An isoleucine lay on one strand of the target, with four phenylalanines from a 63-residue minibinder gathered around it. That target was a RusA family crossover junction endodeoxyribonuclease from Pseudomonadota.

Here is the target's sequence: MAKARALTLILPFPPSMNSYWRHVGEKVLISEKGRAYRKAVIDCIWQVVGAKQFGDARVAVTLQLIPPDRRKRDIDNFNKALFDALSHAGIWNDDEQIDDLHVIKQPANKTAAMVRVVITDLAQIAV

And here is the starting binder: MEELTEEELAERLKKYLANGVDDEEGFKEFIELFKQFVEIYEKRGGSTREVFKFFNKILKEFQ

Structure prediction before any mutation:
């Protein structure tokens, strides 16, 4: 059975979009939480991903969100922060490259709070 | 499992990944394995960040 090449990563659970960015006047600036998350992502993956891992390729992305607690969370509040941090780490050039996105909210787990990310280069998928 | 080596931890993770379980139950098992490694690493003075690094290294080898 032919399988598309995929990169699977696990990362700390991302901050919400509202926690990641701050508005100061007309400027949009990364928050202290956002800077910390960018660093955490790089620390977790720098040994396993190359610069421009996907370059400008069209990609499919699956996210499995394991929140740290049972507070109510909208499933789409974390995508933008995560994608910015991945872009900053050099996985791709721009999250505009994502043509197919699946987001799955999983049961909360305090010890294993994370996001599992599967990225597939759509040009390399065998038919 | 207080004295597992990095090689032994890697073999356990690789054995799990080789089973190819990709459904809801498989994901639950993955999460439980992650929790076990957190306990082991914290006992050795490590942190959860180190478990993320370790898992990502092994995941890369399986890709």
């Amino acid at each position: 059975m032919a399988k598309a090449r995929a990169l699977t990563l696990i990362l700390p659970f991302p901050p919400s979009m509202n926690s990641y960015w701050r508005h100061v006047g007309e400027k949009v600036l990364i928050s202290e939480k956002g800077r910390a998350y960018r660093k955490a992502v790089i620390d977790c993956i720098w040994q396993v991903v190359g610069a421009k891992q996907f370059g400008d390729a069209r990609v499919a992305v699956t996210l499995q969100l394991i929140p740290p607690d049972r507070r109510k969370r909208d499933i789409d509040n974390f995508n933008k922060a995560l994608f910015d941090a991945l872009s900053h780490a050099g996985i791709w050039n721009d999250d505009e490259q994502i043509d197919d996105l699946h987001v799955i909210k999983q049961p909360a787990n305090k010890t294993a709070a994370m996001v599992r990310v599967v990225i597939t280069d759509l040009a390399q998928i065998a038919v | 499992m207080e004295e597992l080596t990095e090689e032994e931890l890697a073999e356990r993770l690789k054995k799990y990944l080789a089973n190819g379980v990709d459904d809801e139950e498989g994901f639950k098992e993955f999460i439980e394995l992650f929790k076990q490694f957190v306990e082991i690493y914290e006992k050795r003075g490590g942190s959860t960040r180190e478990v993320f690094k370790f898992f990502n290294k092994i995941l890369k080898e399986f890709q």

Every structure and every effect on binding in this story was computed, and none was measured.

The isoleucine was Ile10. The binder's second helix covered it and the target's Ile66 and Met114, while its third helix ran between the Ile10 strand and the target helix bearing Asp43 and Cys44. Each step mutated the best binder so far, which I'll call the working design.

## Step 1: F52L and F55P

F52L with F55P appeared to impair predicted binding. The binder's Phe52 had nestled among target Ile10, Leu11, Pro12, Cys44 and Met114, whereas leucine reached only Pro12. Pro55 still touched target Ile10, but proline tends to disrupt helices, so either mutation could have been responsible.

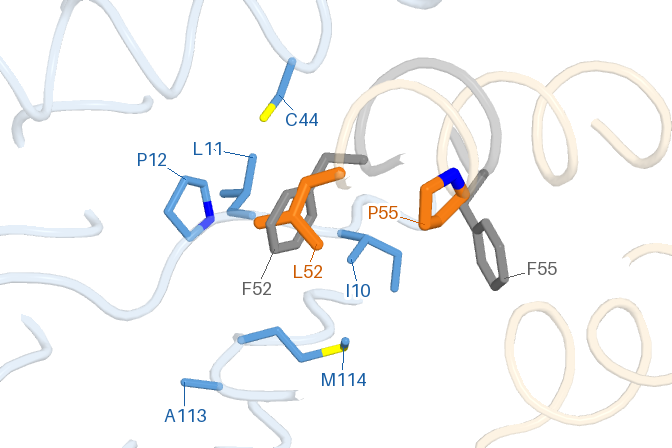
F52L and F55P near target Ile10, Pro12 and Met114, with old side chains gray, new ones orange and target residues blue. Dashes in these pictures mark polar contacts in a single prediction; the discussion ignores those that don't recur across predictions.

## Step 2: N56F and L59M

The third-helix mutations N56F and L59M greatly weakened modelled binding. The binder's Asn56 had hydrogen-bonded to the target backbone at Ile10 and Cys44, something a phenylalanine side chain cannot do. The variant could not be placed reliably, so its own contacts remained unknown.

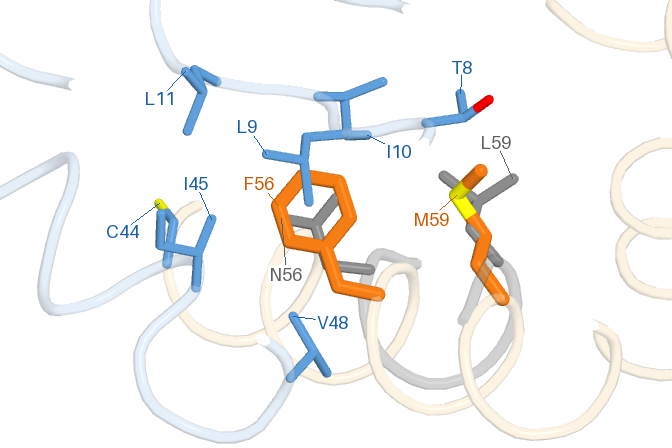
N56F and L59M laid onto the earlier design's pose, beside target Thr8, Ile10 and Cys44.

## Step 3: D22S and K35R

Against the target, the D22S and K35R form was predicted to perform on a par with the working design. Serine gave up the binder loop's salt bridge to target Arg116, while Arg35 rested against target Thr111 as lysine had. Neither mutation was kept.

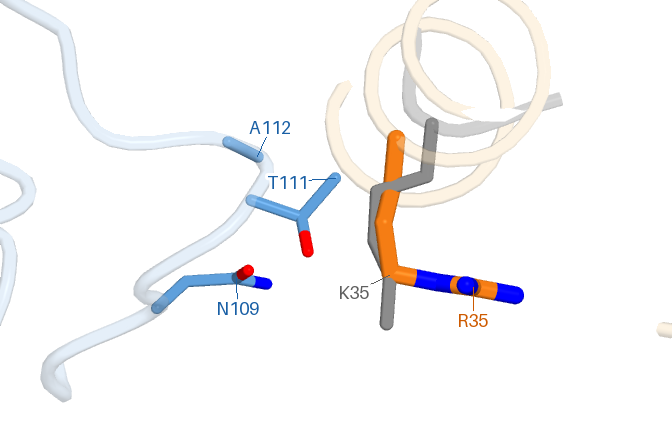
K35R beside target Asn109, Thr111 and Ala112.

## Step 4: N56D and L59P

N56D with L59P likely disfavored complex formation, by a large computed margin. Again, no trustworthy placement emerged. Aspartate lacks asparagine's hydrogen-bond donor, and proline may have distorted the binder's third helix where it had met target Thr8.

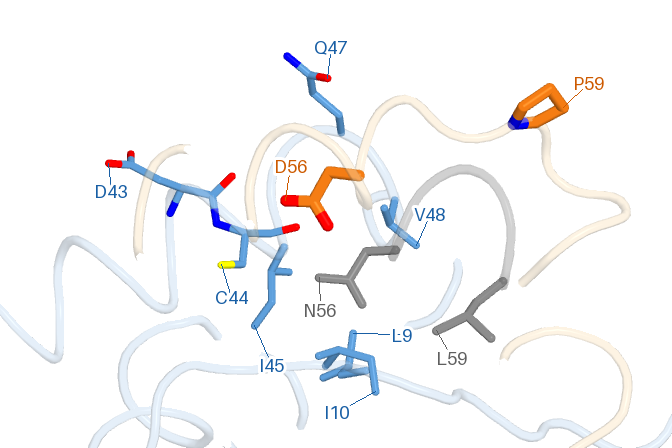
N56D and L59P with target Leu9, Ile10 and Cys44.

## Step 5: F34I and R49K

F34I with R49K appeared to have no effect on predicted binding. The smaller Ile34 held target Ala112 but let go of Ile10 and Met114, and Lys49 lost the salt bridge to target Asp43. Elsewhere, the backbone of binder Leu17 and Ala18 gained hydrogen bonds to target Arg116, perhaps compensating. The starting binder remained the working design.

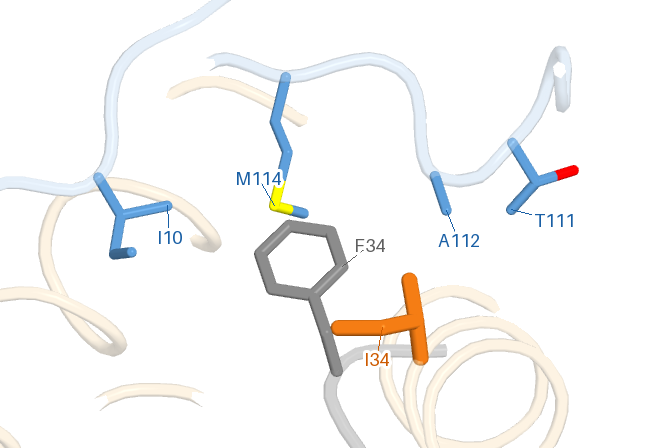
F34I among target Ile10, Ala112 and Met114.

## Step 6: K35E and T48K

The charge-changing mutations K35E and T48K strengthened predicted binding. Glu35, on the binder's second helix, kept contact with target Thr111 and added a hydrogen bond to Asn109. On the third helix, Thr48 had made no lasting contact, but the longer lysine hydrogen-bonded to the target backbone at Thr111 and Ala113. Holding this target loop from two helices plausibly helped, and both mutations were carried forward.

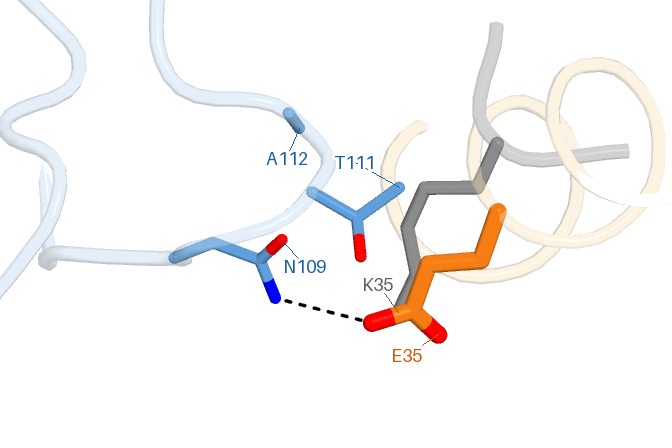
K35E beside the target loop residues Asn109, Thr111 and Ala112.

## Step 7: R49Y and N56S

The R49Y and N56S form performed far worse than the working design in the prediction. Tyr49 still met target Ala40 and Asp43, with a hydrogen bond replacing the salt bridge. Ser56 touched target Cys44 and Gln47 but made neither of asparagine's backbone hydrogen bonds. Since binder position 49 had tolerated a change before, serine was the likelier cause.

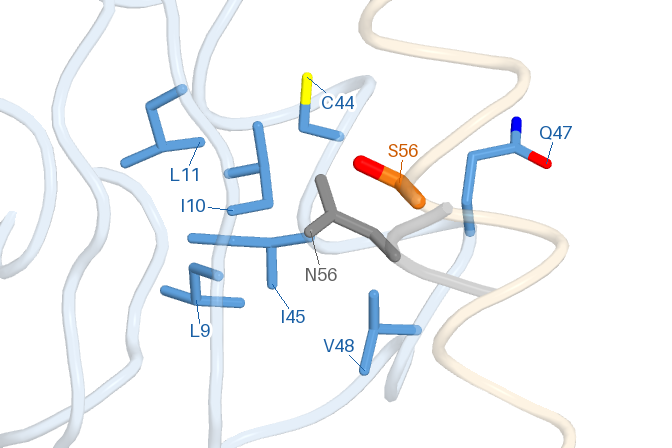
N56S near target Ile10, Cys44 and Gln47.

## Step 8: A10V and F27L

A10V with F27L likely disfavored formation of the modelled complex. The binder's Phe27 had spanned target Ile66, Gln106 and Pro107, and leucine retained only Gln106. The binder's backbone bonds to target Arg116 also disappeared. Position 10, on the binder's first helix, had no persistent contact either way, though an indirect effect was possible.

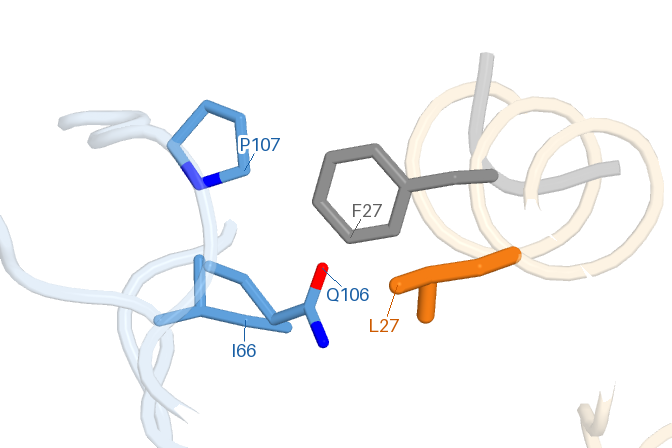
F27L beside target Ile66, Gln106 and Pro107.

## Step 9: L59H and Q63T

L59H with Q63T appeared to impair computed binding. His59 still leaned on target Thr8, while the binder's terminal residue went from grazing target Ala6, Leu7 and Thr8 to grazing Ala6 alone. A more polar histidine and a shorter threonine may have covered this strand less well.

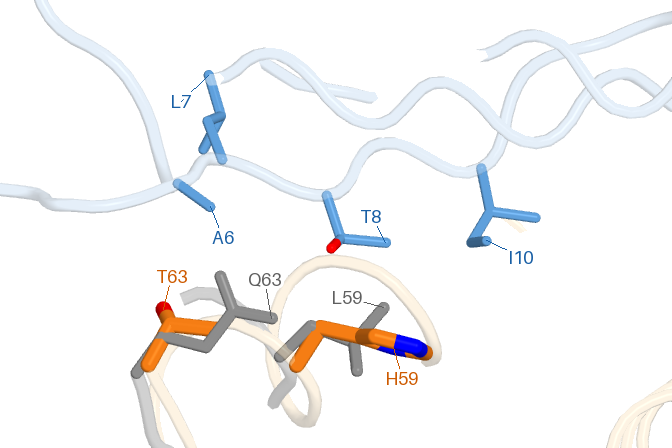
L59H and Q63T along target Ala6, Leu7 and Thr8.

## Step 10: Y16V and F27L

The ring-removing mutations Y16V and F27L strengthened predicted binding, and both joined the working design. Tyr16, on the binder's first helix, had only brushed target Arg116, and valine made no stable contact. Leu27 again touched only target Gln106.

Around them, the contacts shifted. Binder Leu17 and Ala18 released target Arg116, which now packed against binder Val21 and formed a salt bridge with Asp22, and binder Phe30 regained target Ile10. Because F27L had been in a losing pair earlier, Y16V seemed the likelier contributor, though it was never tried alone.

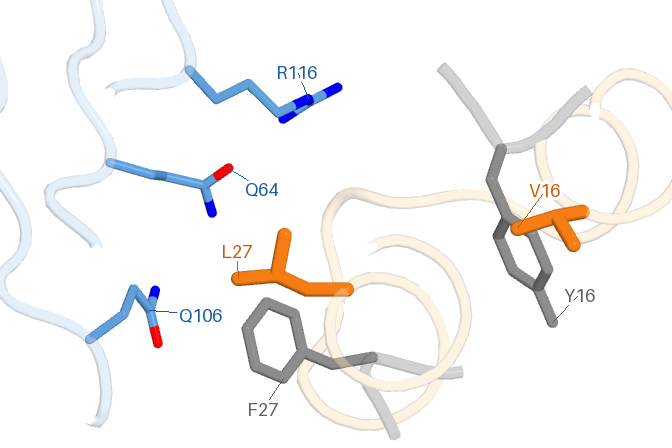
Y16V and F27L near target Gln64, Gln106 and Arg116, with the old binder laid onto the new pose.

## Step 11: D22T and Q36V

Against the target, the D22T and Q36V form was predicted to do worse than the working design. Neutral threonine lost the salt bridge to target Arg116, while binder position 36 stayed out of regular contact. Losing that bridge had been tolerated in step 3, so its value may have depended on its surroundings.

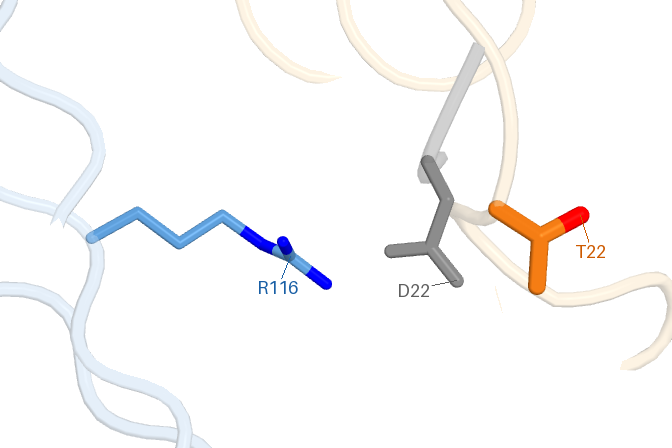
D22T beside target Arg116.

## Step 12: V21I and L27G

V21I with L27G likely left formation of the modelled complex unaffected. Ile21 stayed against target Arg116 and added a hydrogen bond through its own backbone, while glycine abandoned target Gln106. Perhaps the changes offset each other, or neither mattered much. The working design stood.

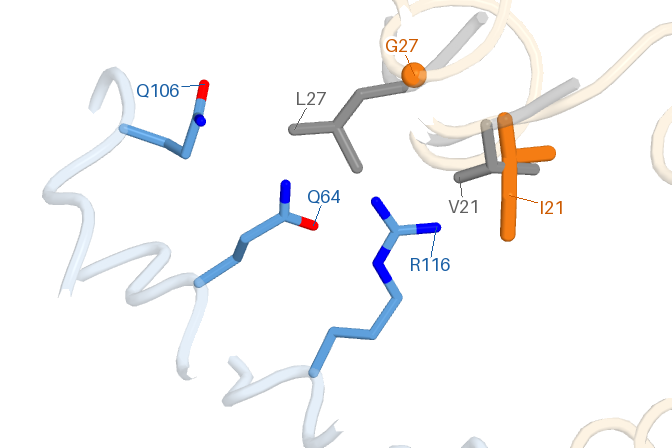
V21I and L27G near target Gln64, Gln106 and Arg116.

## Step 13: N56R and K57R

The neighboring mutations N56R and K57R sharply weakened predicted binding. Arg56 still hydrogen-bonded to the target backbone at Ile10 and Cys44, and Arg57 merely traded a glancing contact with target Val48 for one with Gln47. Those bonds alone, then, seemed insufficient. Arginine's bulk may have shifted the binder, whose Ile31 lost contact with target Asn109 and Met114.

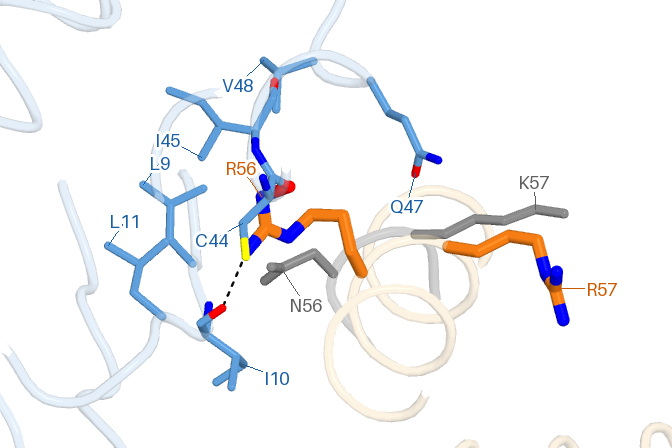
N56R and K57R near target Ile10, Cys44, Gln47 and Val48.

## Step 14: K53M and L59I

The K53M and L59I form came out level with the working design in the prediction, and was set aside. Met53 preserved the packing against target Asp43 and Cys44 without lysine's salt bridge, suggesting that the charge was dispensable. Ile59 kept target Thr8 but lost Leu9.

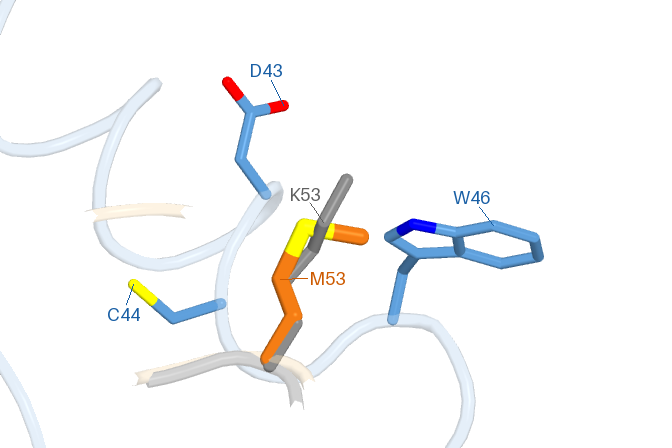
K53M beside target Asp43, Cys44 and Trp46.

## Step 15: L27K and F52G

L27K with F52G likely disfavored complex formation, as computed. Lys27 moved from target Gln106 to Gln64, and Gly52 scarcely reached target Ile10. Glycine vacated the hydrophobic patch that the ring had covered and may also have loosened the helix. Together with step 1, this pointed to a need for bulk at binder position 52.

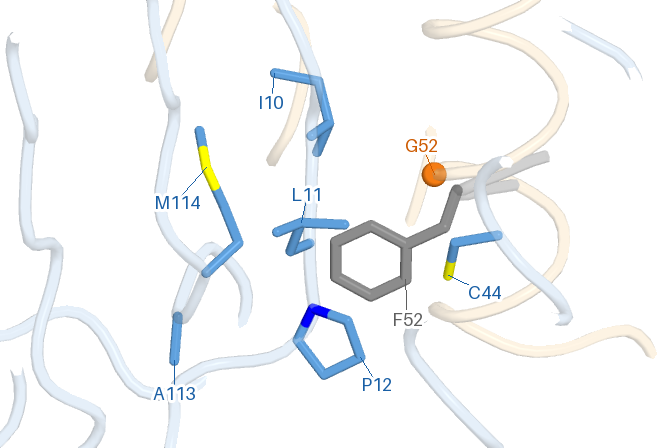
F52G among target Ile10, Leu11, Pro12, Cys44 and Met114.

## Step 16: L27F and K60Q

L27F with K60Q appeared to make no difference to predicted binding. The restored ring added contacts with target Gln64 and Ile66, though binder Val21 left target Arg116. Gln60 switched its hydrogen bond from the backbone of target Val48 to that of Thr8. With no net gain, neither was kept.

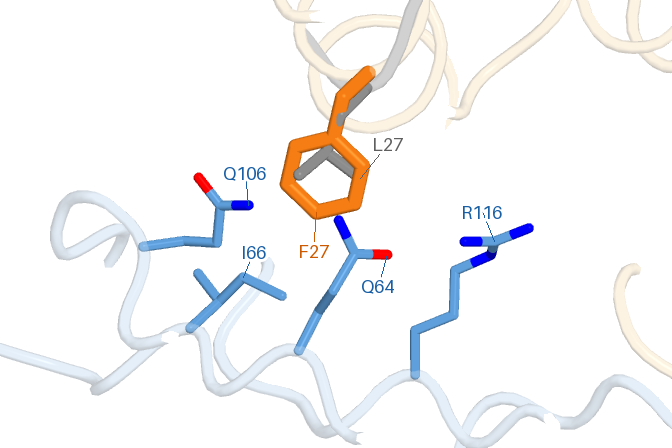
L27F beside target Gln64, Ile66 and Gln106.

## Step 17: E50D and L59I

The conservative mutations E50D and L59I left modelled binding as it was, and were not retained. Neither acid at binder position 50 engaged the target consistently, and Ile59 again kept target Thr8 without Leu9, which apparently sufficed.

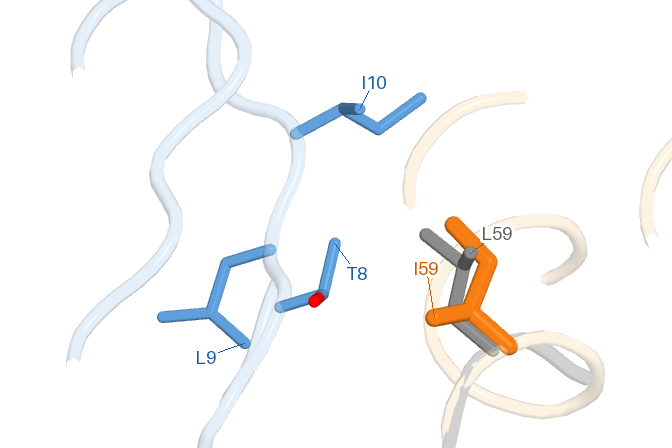
L59I along target Thr8, Leu9 and Ile10.

## Step 18: L27E and K48M

Against the target, the L27E and K48M form was predicted to perform worse than the working design. Glu27 gained a hydrogen bond to target Gln106 and a salt bridge to Arg116. Met48, lacking lysine's amino group, lost the bond to the backbone of target Thr111. That loss may have outweighed the gains, although the two effects were not separated.

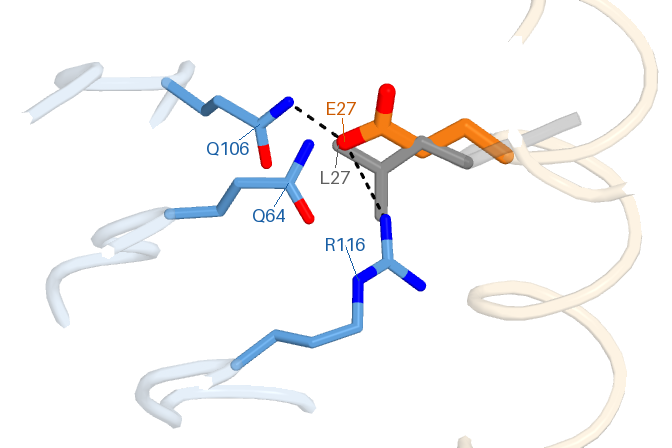
L27E near target Gln64, Gln106 and Arg116.

## What the predictions favored

The best design overall came from step 10 and carried Y16V, F27L, K35E and T48K.

Here is its sequence: MEELTEEELAERLKKVLANGVDDEEGLKEFIELFEQFVEIYEKRGGSKREVFKFFNKILKEFQ

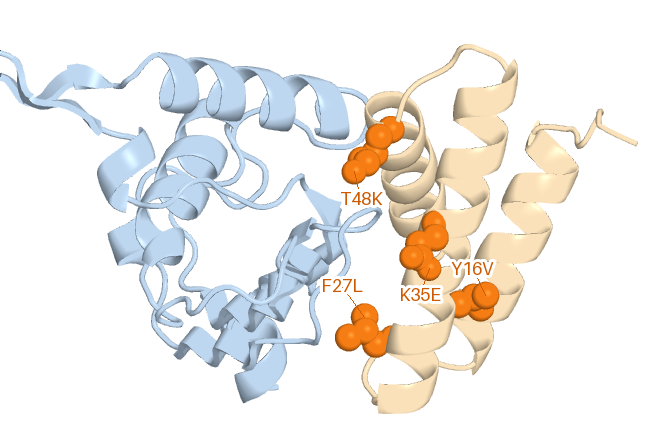
The whole final complex, with the target pale blue, the binder pale orange and side chains that differ from the start as orange spheres.

Since mutations always came in pairs, the lessons for single positions are inferences. Above all, the predictions favored asparagine at binder position 56, compact and able to bridge the target backbone at Ile10 and Cys44. Next to it, they favored Phe52 covering the hydrophobic patch around target Ile10, Pro12 and Met114.

At the edges, they favored polar partners for the target's Asn109 to Ala113 loop, supplied by binder Glu35 and Lys48. They also favored a smaller residue at binder position 16, with Val21 and the acidic Asp22 meeting target Arg116. Binder positions 27, 34, 49, 53 and 60 each tolerated some change, and position 59 accepted leucine or isoleucine.

What they argued against was replacing the binder's Asn56, shrinking Phe52, removing the hydrogen-bond donor at position 48, or putting proline into the third helix.